# Shaping a minibinder against a YciI family protein

Target, a YciI family protein from Alphaproteobacteria: MYIITLTLTGLKSKAPDFIAAHNAWITQGFDDGVFVLVGGLKPQGGGVILAGGSDITSIEERVSEDPFVAEGIAIPHIQEVAPARTDPRLSFLSCASS

Starting minibinder, 78 residues: SNYLTEEDRELIEFAKRFFGFKYAPGDLAEVLKDDELREKARFLLRIAKKDLSPDSYFPRDIIKDELEELIEEVKAKQ

The predicted pose of the binder on its target:
């Protein structure tokens, strides 16, 4: 699984013009069965995405297509995690497909 | 001009629910009545209403902060 962080840059004021495209990209990630959670970082701005299933190359390609990343609004960081243990409600995170 | 359209009133109601501006429904109305600020406020609110989910996520916080800056700006004019 992958933990993807989106860190806001000095260009974050561009975000309103690209929110619709960013949301479409988020929706596509859920529809493809790759994204499992999206949330806001606290107390600072920025986002977190939890993603399952795919290899690192396909996750990197997907993240590069985020309009916020492409427009320099956010800088991505991708951390691969090998799950050692999960709650039963999250057992699908140990499998690339569910 | 110094009056609110029907859409402006709907955007204010949306903003109260979505952003939790518990002290400022009149403040946002003043932004929307201001000739210099209202188009920016309408733009931000239309985007939020159309394109943001009600869940807390960082684009929501960006728009909230920009709206709060407009509220501060209109208060400084008064």
């Amino acid at each position: 699984m992958y933990i993807i962080t989106l860190t806001l840059t000095g260009l974050k004021s561009k975000a309103p013009d690209f929110i619709a495209a960013h949301n479409a990209w988020i929706t596509q990630g859920f529809d493809d069965g790759v994204f499992v959670l999206v949330g806001g970082l606290k107390p600072q701005g920025g986002g977190v995405i939890l993603a399952g299933g795919s290899d690192i190359t396909s996750i990197e390609e997907r993240v590069s297509e985020d309009p916020f990343v492409a427009e320099g609004i956010a800088i991505p960081h991708i951390q691969e995690v090998a799950p050692a243990r999960t709650d039963p409600r999250l057992s699908f995170l140990s499998c690339a497909s569910s | 001009s110094n009056y609110l359209t029907e859409e402006d009133r709907e955007l204010i109601e949306f903003a109260k629910r979505f952003f939790g501006f518990k002290y400022a429904p009149g403040d946002l109305a003043e932004v929307l009545k201001d000739d210099e600020l209202r188009e920016k406020a309408r733009f931000l609110l239309r985007i939020a209403k159309k394109d943001l989910s009600p869940d807390s996520y960082f684009p929501r916080d960006i728009i909230k902060d920009e709206l709060e800056e407009l509220i501060e700006e209109v208060k400084a004019k008064q």

The binder starts with helix 3 against the target's helical residues P16, I19, A20 and N23. Helix 4 reaches a largely nonpolar patch formed by target L6, L8, G46, G47 and F68, with K42 on a nearby target loop.

All structures and binding outcomes here come from computer prediction, not measurement. Each trial mutates the baseline, the best design so far.

## Helix 3 near the target's P16

Problem 1. Binder F43 rests on target P16. What does F43H do?

Solution. It is predicted to boost binding and becomes the baseline. H43 trades the proline contact for a hydrogen bond to target D17, so a polar ring seems to suit this spot beside a carboxylate.

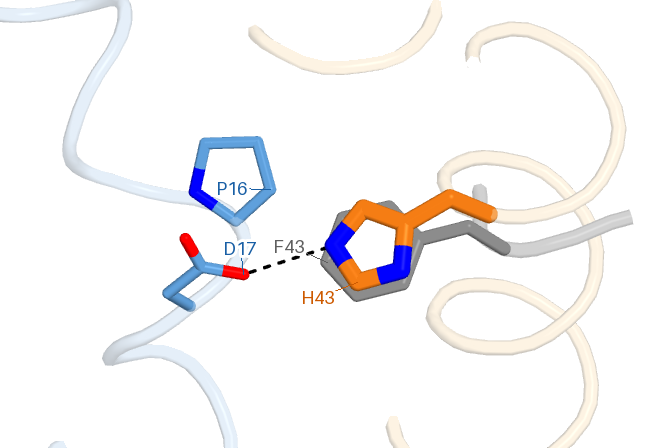
F43H near target P16 and D17, with the old side chain gray, the new one orange and target residues blue. Dashes in these pictures mark polar contacts in a single prediction; the description keeps to bonds found in a majority of the models.

## Helix 4 and the nonpolar patch

Problem 2. Binder Y57 lies on target G39 and G40, P59 on I19 and F68, and I62 on L8 and A15. How does Y57G+P59Y+I62R fare?

Solution. The calculation strongly disfavors it and finds no reliable binding arrangement. Forcing a charged arginine among nonpolar groups is a plausible cause, though the mutations cannot be separated.

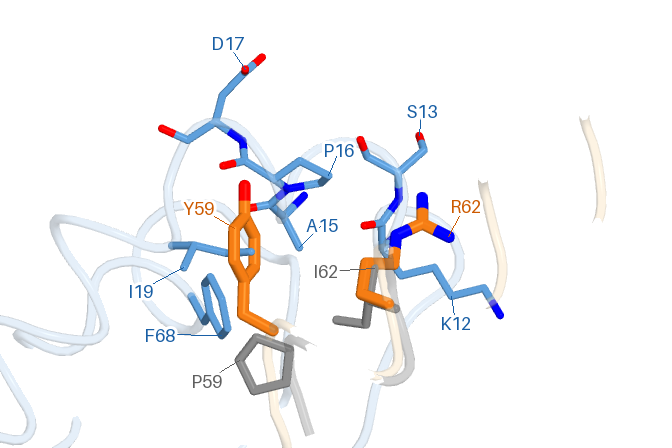
I62R and P59Y, overlaid on the earlier design's pose, near target A15, I19 and F68.

Problem 3. Binder E66 only grazes target S13. What follows from E66L?

Solution. The variant is expected to be a stronger binder and is carried forward. L66 packs against target K12, S13 and P16, probably covering surface that glutamate suited poorly. Binder I62 also gains target F68, and binder E69 forms a salt bridge with K12, while binder Y57 and P59 lose some packing.

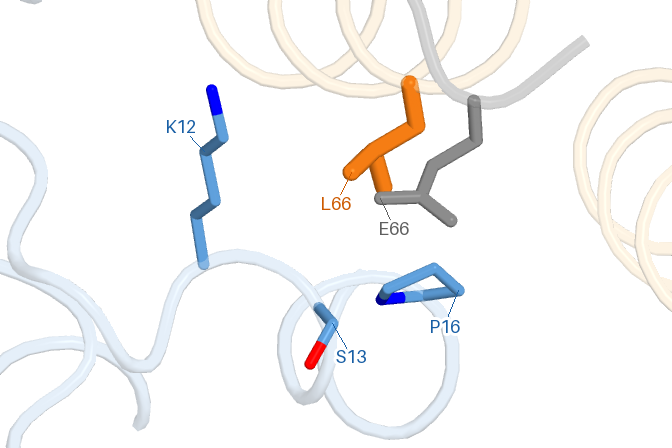
E66L beside target K12, S13 and P16.

Problem 4. Binder I62 now touches target L8, A15 and F68. What is the effect of I62T?

Solution. Predicted binding falls sharply, so I62 stays. Threonine retains only L8, and a new contact between binder F58 and target A74 does not compensate. This site appears to need isoleucine's larger, wholly nonpolar side chain.

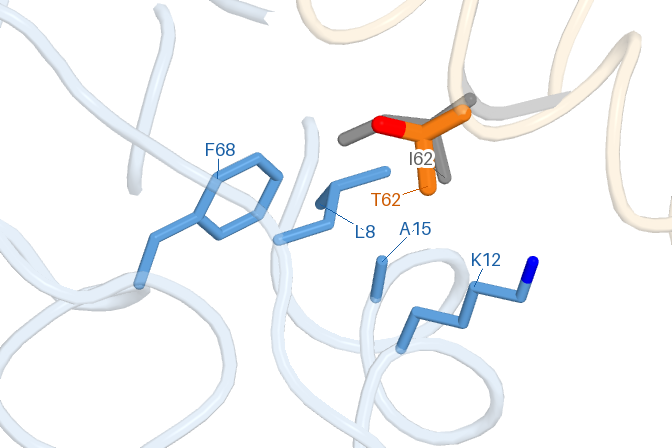
I62T with target L8, A15 and F68.

Problem 5. Binder F58 sits against target L6, L8, G46, G47 and F68. How does F58M compare?

Solution. The calculation sees little difference, and the baseline stands. Flexible, nonpolar methionine reaches the same partners, apparently substituting for the ring. Meanwhile, binder Y57 gains target H22 and V38, and binder L66 loses target K12.

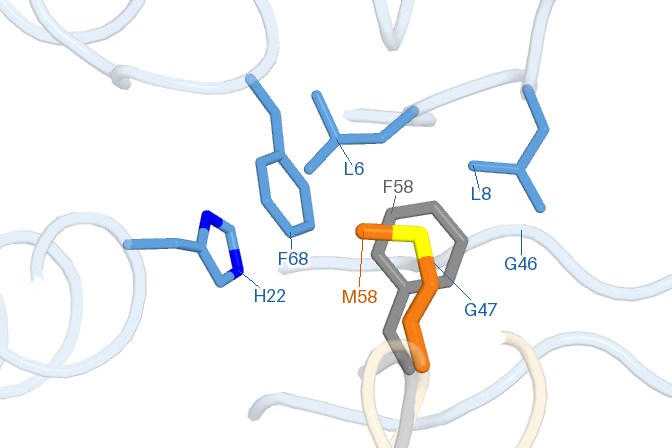
F58M among target L6, L8, G46, G47 and F68.

## The loop and the start of helix 4

Problem 6. Binder S56, in the loop, skims target N23; Y57 now only brushes target G39 and G40; P59 contacts target I19. What does S56Q+Y57E+P59E do?

Solution. The calculation favors it, and all three mutations enter the baseline. Q56 hydrogen-bonds to target N23, E57 forms a salt bridge with target K42, and E59 both packs against and hydrogen-bonds to target H22. Matching these polar partners probably helps, although this trial cannot divide the credit.

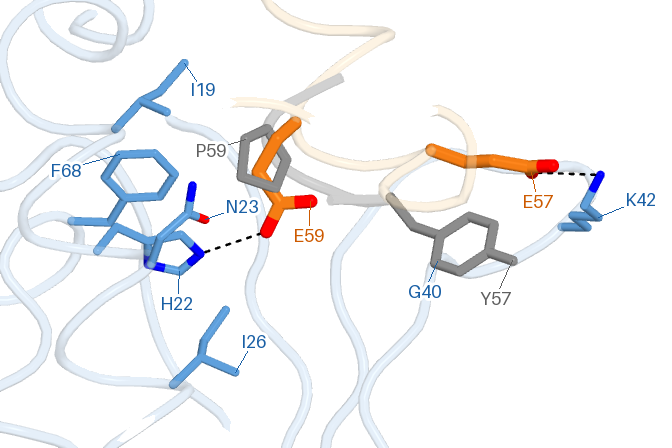
P59E and Y57E near target H22, N23 and K42.

Problem 7. Binder F58 occupies the nonpolar patch, E59 bonds to target H22, and L66 covers target S13 and P16. What happens with F58E+E59K+L66D?

Solution. This is expected to be a much weaker binder and is dropped. No dependable pose emerges. Two nonpolar contacts become charged while the partner of H22 reverses charge, and any of these could be responsible.

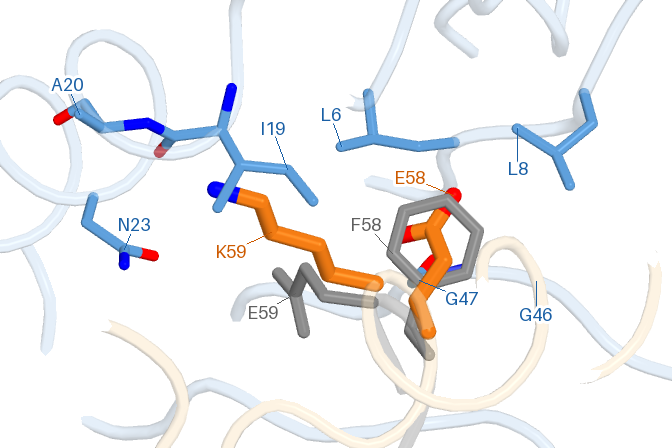
F58E and E59K, overlaid on the earlier design's pose, near target L6, L8, I19 and N23.

Problem 8. Binder Q56 bonds to target N23, and F58 spans the patch from target L6 to F68. How does Q56L+F58I fare?

Solution. It is predicted to diminish binding greatly, leaving the baseline in place. L56 touches N23 but cannot hydrogen-bond through its side chain, and I58 reaches only target G47. Isoleucine's short, branched shape may fill the patch poorly, but the lost bond could matter too.

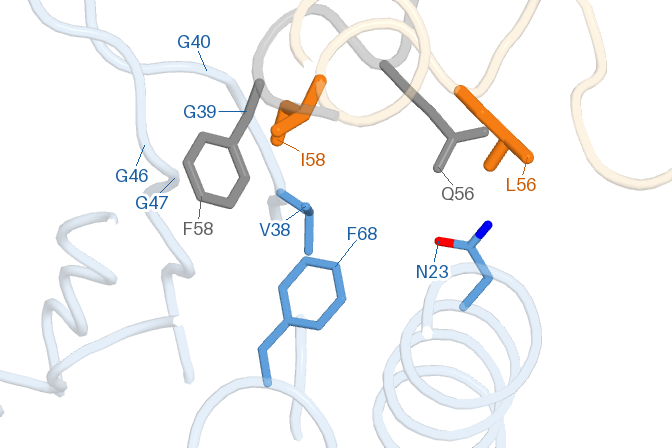
F58I and Q56L with target N23, G46, G47 and F68.

Problem 9. Binder E57 pairs with target K42, and E59 with target H22. What comes of E57K+E59R?

Solution. The pair is heavily disfavored by the calculation, and both glutamates remain. K57 bonds to the backbone of target L41 and P43 but lies against the like-charged K42. R59 still touches H22, yet bonds to target N23, which binder Q56 releases. The new bonds seem a poor exchange for the old pairings.

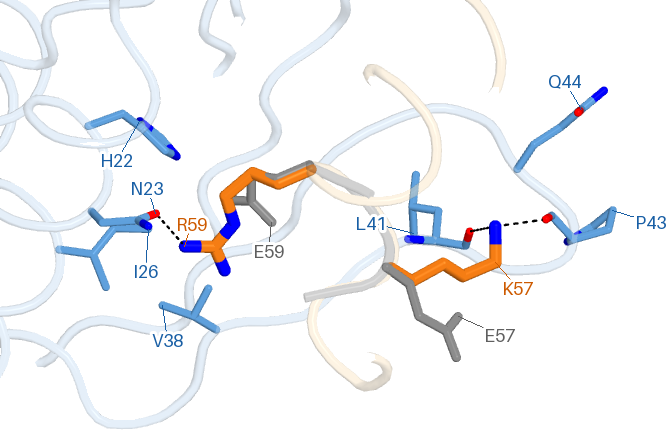
E59R and E57K near target H22, N23, L41 and P43.

## Helix 3 and the contacts around N23

Problem 10. Binder L44 touches target P16, I47 touches P16 and I19, and D51 makes a backbone hydrogen bond with N23. What does L44V+I47F+D51S do?

Solution. A far weaker binder is expected, so it is set aside. F47 keeps both partners, but V44 and S51 have no lasting target contact. Binder Q56 and E59 also lose their hydrogen bonds, suggesting that reshaping helix 3 disturbs the neighboring polar contacts.

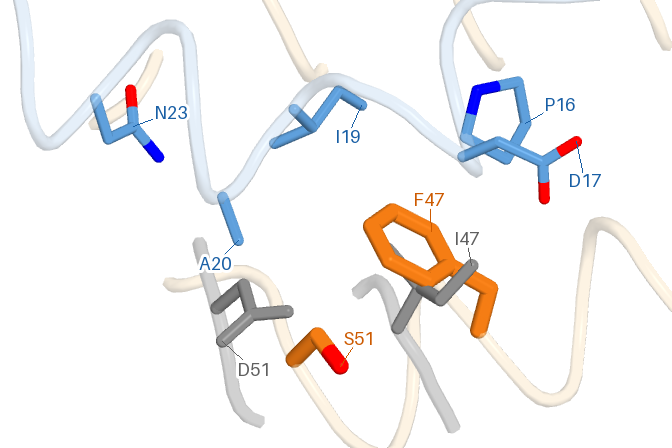
I47F and D51S along target P16, I19, A20 and N23.

Problem 11. Binder Q56 hydrogen-bonds to target N23. What is the effect of restoring the starting residue with Q56S?

Solution. Predicted binding drops steeply, and Q56 is retained. Serine makes no stable contact, probably because it is too short. This single mutation shows that the glutamine from trial 6 matters in the current design.

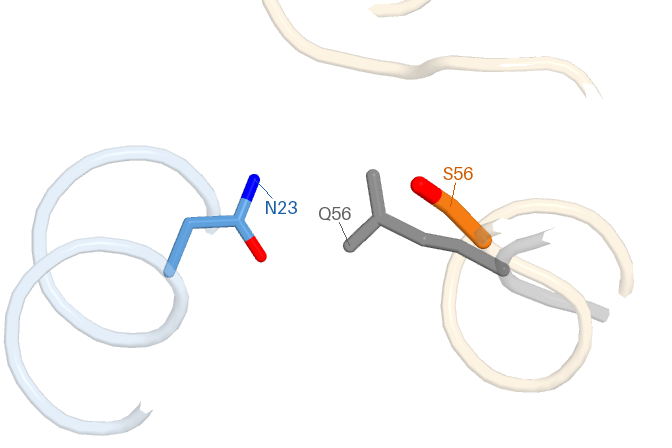
Q56S beside target N23.

Problem 12. Binder F58 still contacts target L6, L8, G46, G47 and F68. How does F58M fare on this baseline?

Solution. Here it is predicted to diminish binding and is not kept. M58 misses L6 and G47, while binder I62 loses target F68 and binder I63 loses target P16. The swap was neutral in trial 5, so tolerance for methionine seems to depend on the neighboring residues.

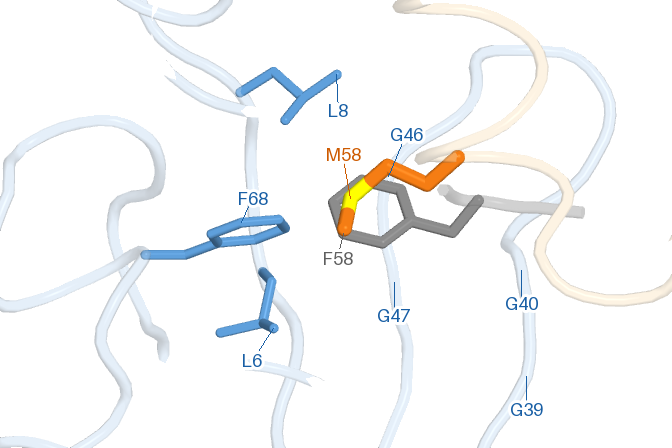
F58M with target L6, L8, G46, G47 and F68.

Problem 13. Binder D51, on helix 3, shares a backbone hydrogen bond with target N23. What does D51H change?

Solution. Predicted binding is essentially level, and D51 stays. H51 preserves the bond and packs on target A20. A backbone bond may be fairly indifferent to this swap, although it disappeared in the variant containing S51.

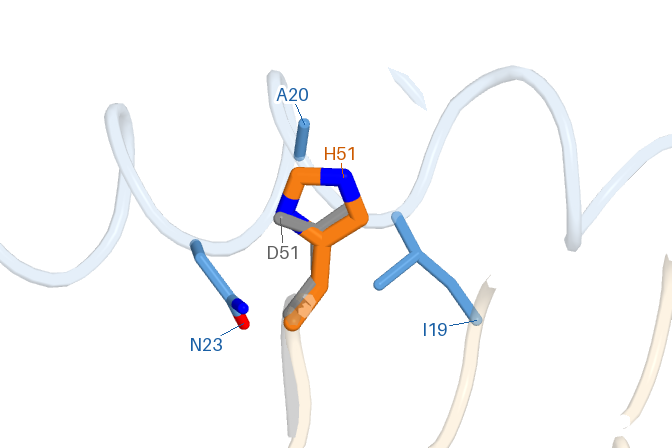
D51H near target I19, A20 and N23.

Problem 14. Binder I47 lies on target P16 and I19, and Q56 bonds to target N23. How does I47V+Q56T compare?

Solution. The calculation disfavors the pair, so the baseline holds. V47 keeps both contacts, whereas T56 hardly reaches N23. The lost hydrogen bond is the likelier cause, in line with Q56S.

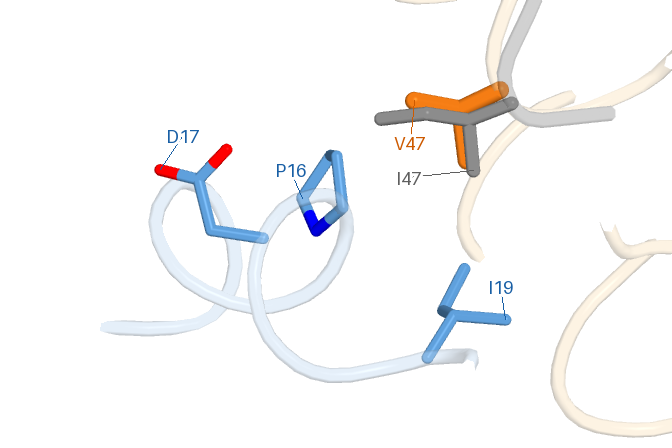
I47V beside target P16, D17 and I19.

## Farther along helix 4

Problem 15. Binder L66 covers target S13 and P16. What follows from L66H?

Solution. The variant is expected to be a weaker binder and is discarded. H66 touches only S13, and a salt bridge from binder D65 to target K12 disappears. As in trial 3, leucine seems to fit against the proline better than a polar residue does.

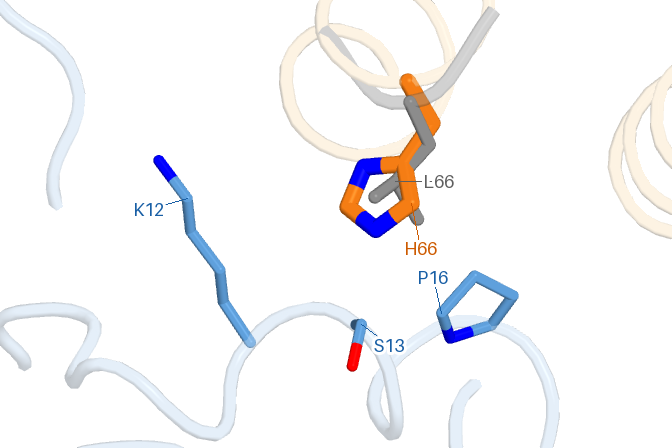
L66H near target K12, S13 and P16.

Problem 16. Binder A76 has no persistent contact with the target. What does A76K do?

Solution. It leaves predicted binding about unchanged and is not adopted. Lysine finds no partner either, presumably because this end of the helix lies away from the interface.

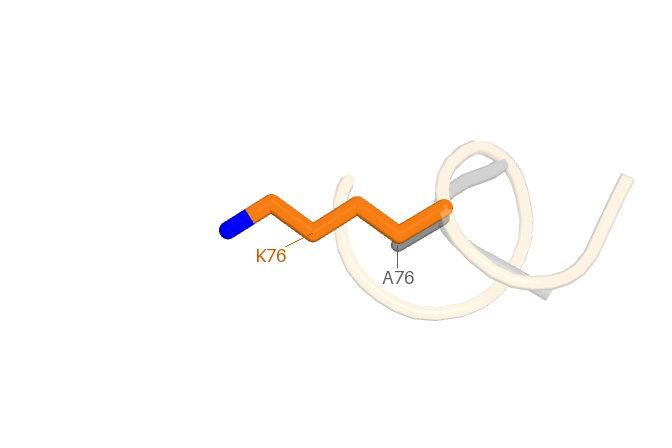
A76K, with no target residue close enough to be drawn.

## The loop and helix 3 along the target's helix

Problem 17. Binder Q56 has target N23 as its hydrogen-bond partner. What happens with Q56Y?

Solution. Tyrosine is predicted to diminish binding, so glutamine remains. Y56 bonds to target H22 and packs on target I26, V38 and G39, but the N23 bond and the bridge from binder D65 to target K12 are gone. Broader packing apparently fails to repay those losses.

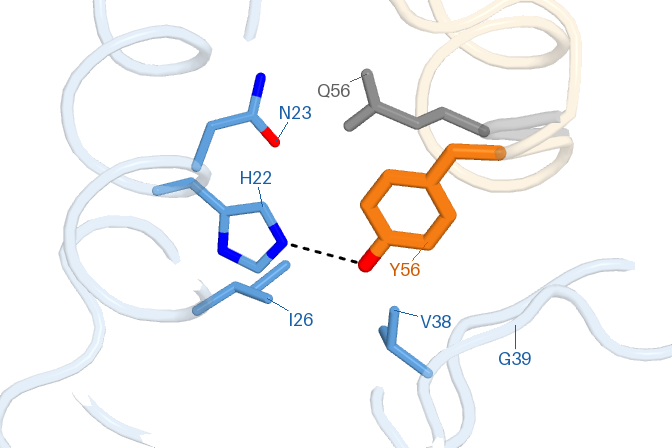
Q56Y among target H22, N23, I26, V38 and G39.

Problem 18. Binder H43 bonds to target D17, and I47 rests on target P16 and I19. How does H43Y+I47V fare?

Solution. It is expected to be a stronger binder and becomes the baseline. Y43 both hydrogen-bonds to D17 and packs on P16, combining the roles of histidine and the original phenylalanine. V47 keeps isoleucine's partners. Tyrosine is the likelier source of the gain, but neither mutation is tested alone.

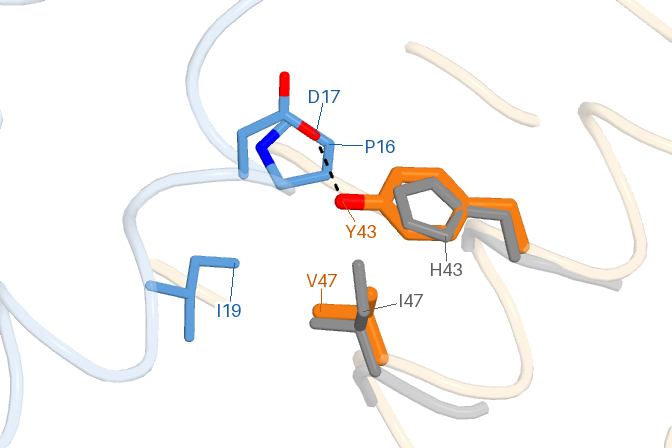
I47V and H43Y against target P16, D17 and I19.

Problem 19. Binder Q56 still bonds to target N23. What is the effect of Q56H?

Solution. Histidine is disfavored by the calculation and is not kept. It touches N23 without hydrogen-bonding, perhaps because its rigid ring cannot align as glutamine does. Binder R60 also approaches the like-charged target K42, and binder D65 loses its bridge to target K12.

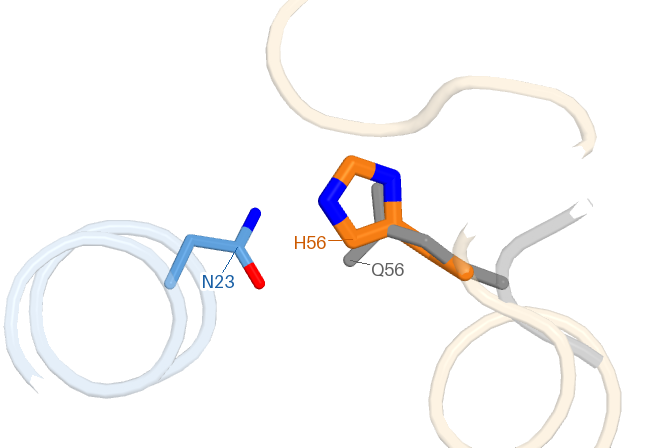
Q56H beside target N23.

## What this target wants

The best design comes from trial 18 and carries F43Y+I47V+S56Q+Y57E+P59E+E66L. It is expected to be a much stronger binder than the start, and its interface is modelled with confidence.

Final sequence: SNYLTEEDRELIEFAKRFFGFKYAPGDLAEVLKDDELREKARYLLRVAKKDLSPDQEFERDIIKDLLEELIEEVKAKQ

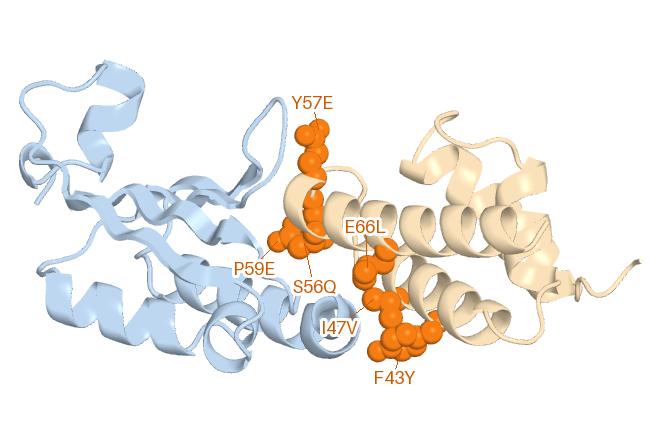
The final complex, with the target pale blue, the binder pale orange and side chains that differ from the start as orange spheres.

The predictions favor a nonpolar center: phenylalanine at binder position 58 against target L6, L8, G46, G47 and F68, isoleucine at 62 against L8, A15 and F68, and leucine at 66 over S13 and P16. Aliphatic binder residues L44, V47, L52 and I63 cover target P16 and I19.

Around that center, they favor well-matched polar groups. Binder position 56 needs glutamine's reach to target N23, and 43 suits a ring that can hydrogen-bond to target D17, with tyrosine also covering P16. The favored design places acidic residues at 57 and 59, facing target K42 and H22, and at 65 and 69, facing K12. Position 51 accepts aspartate or histidine, and 76 appears to matter little.

The calculations argue against shrinking the central side chains or making them polar, turning both 57 and 59 positive, and giving up the hydrogen bond from Q56 to target N23, even in return for more packing.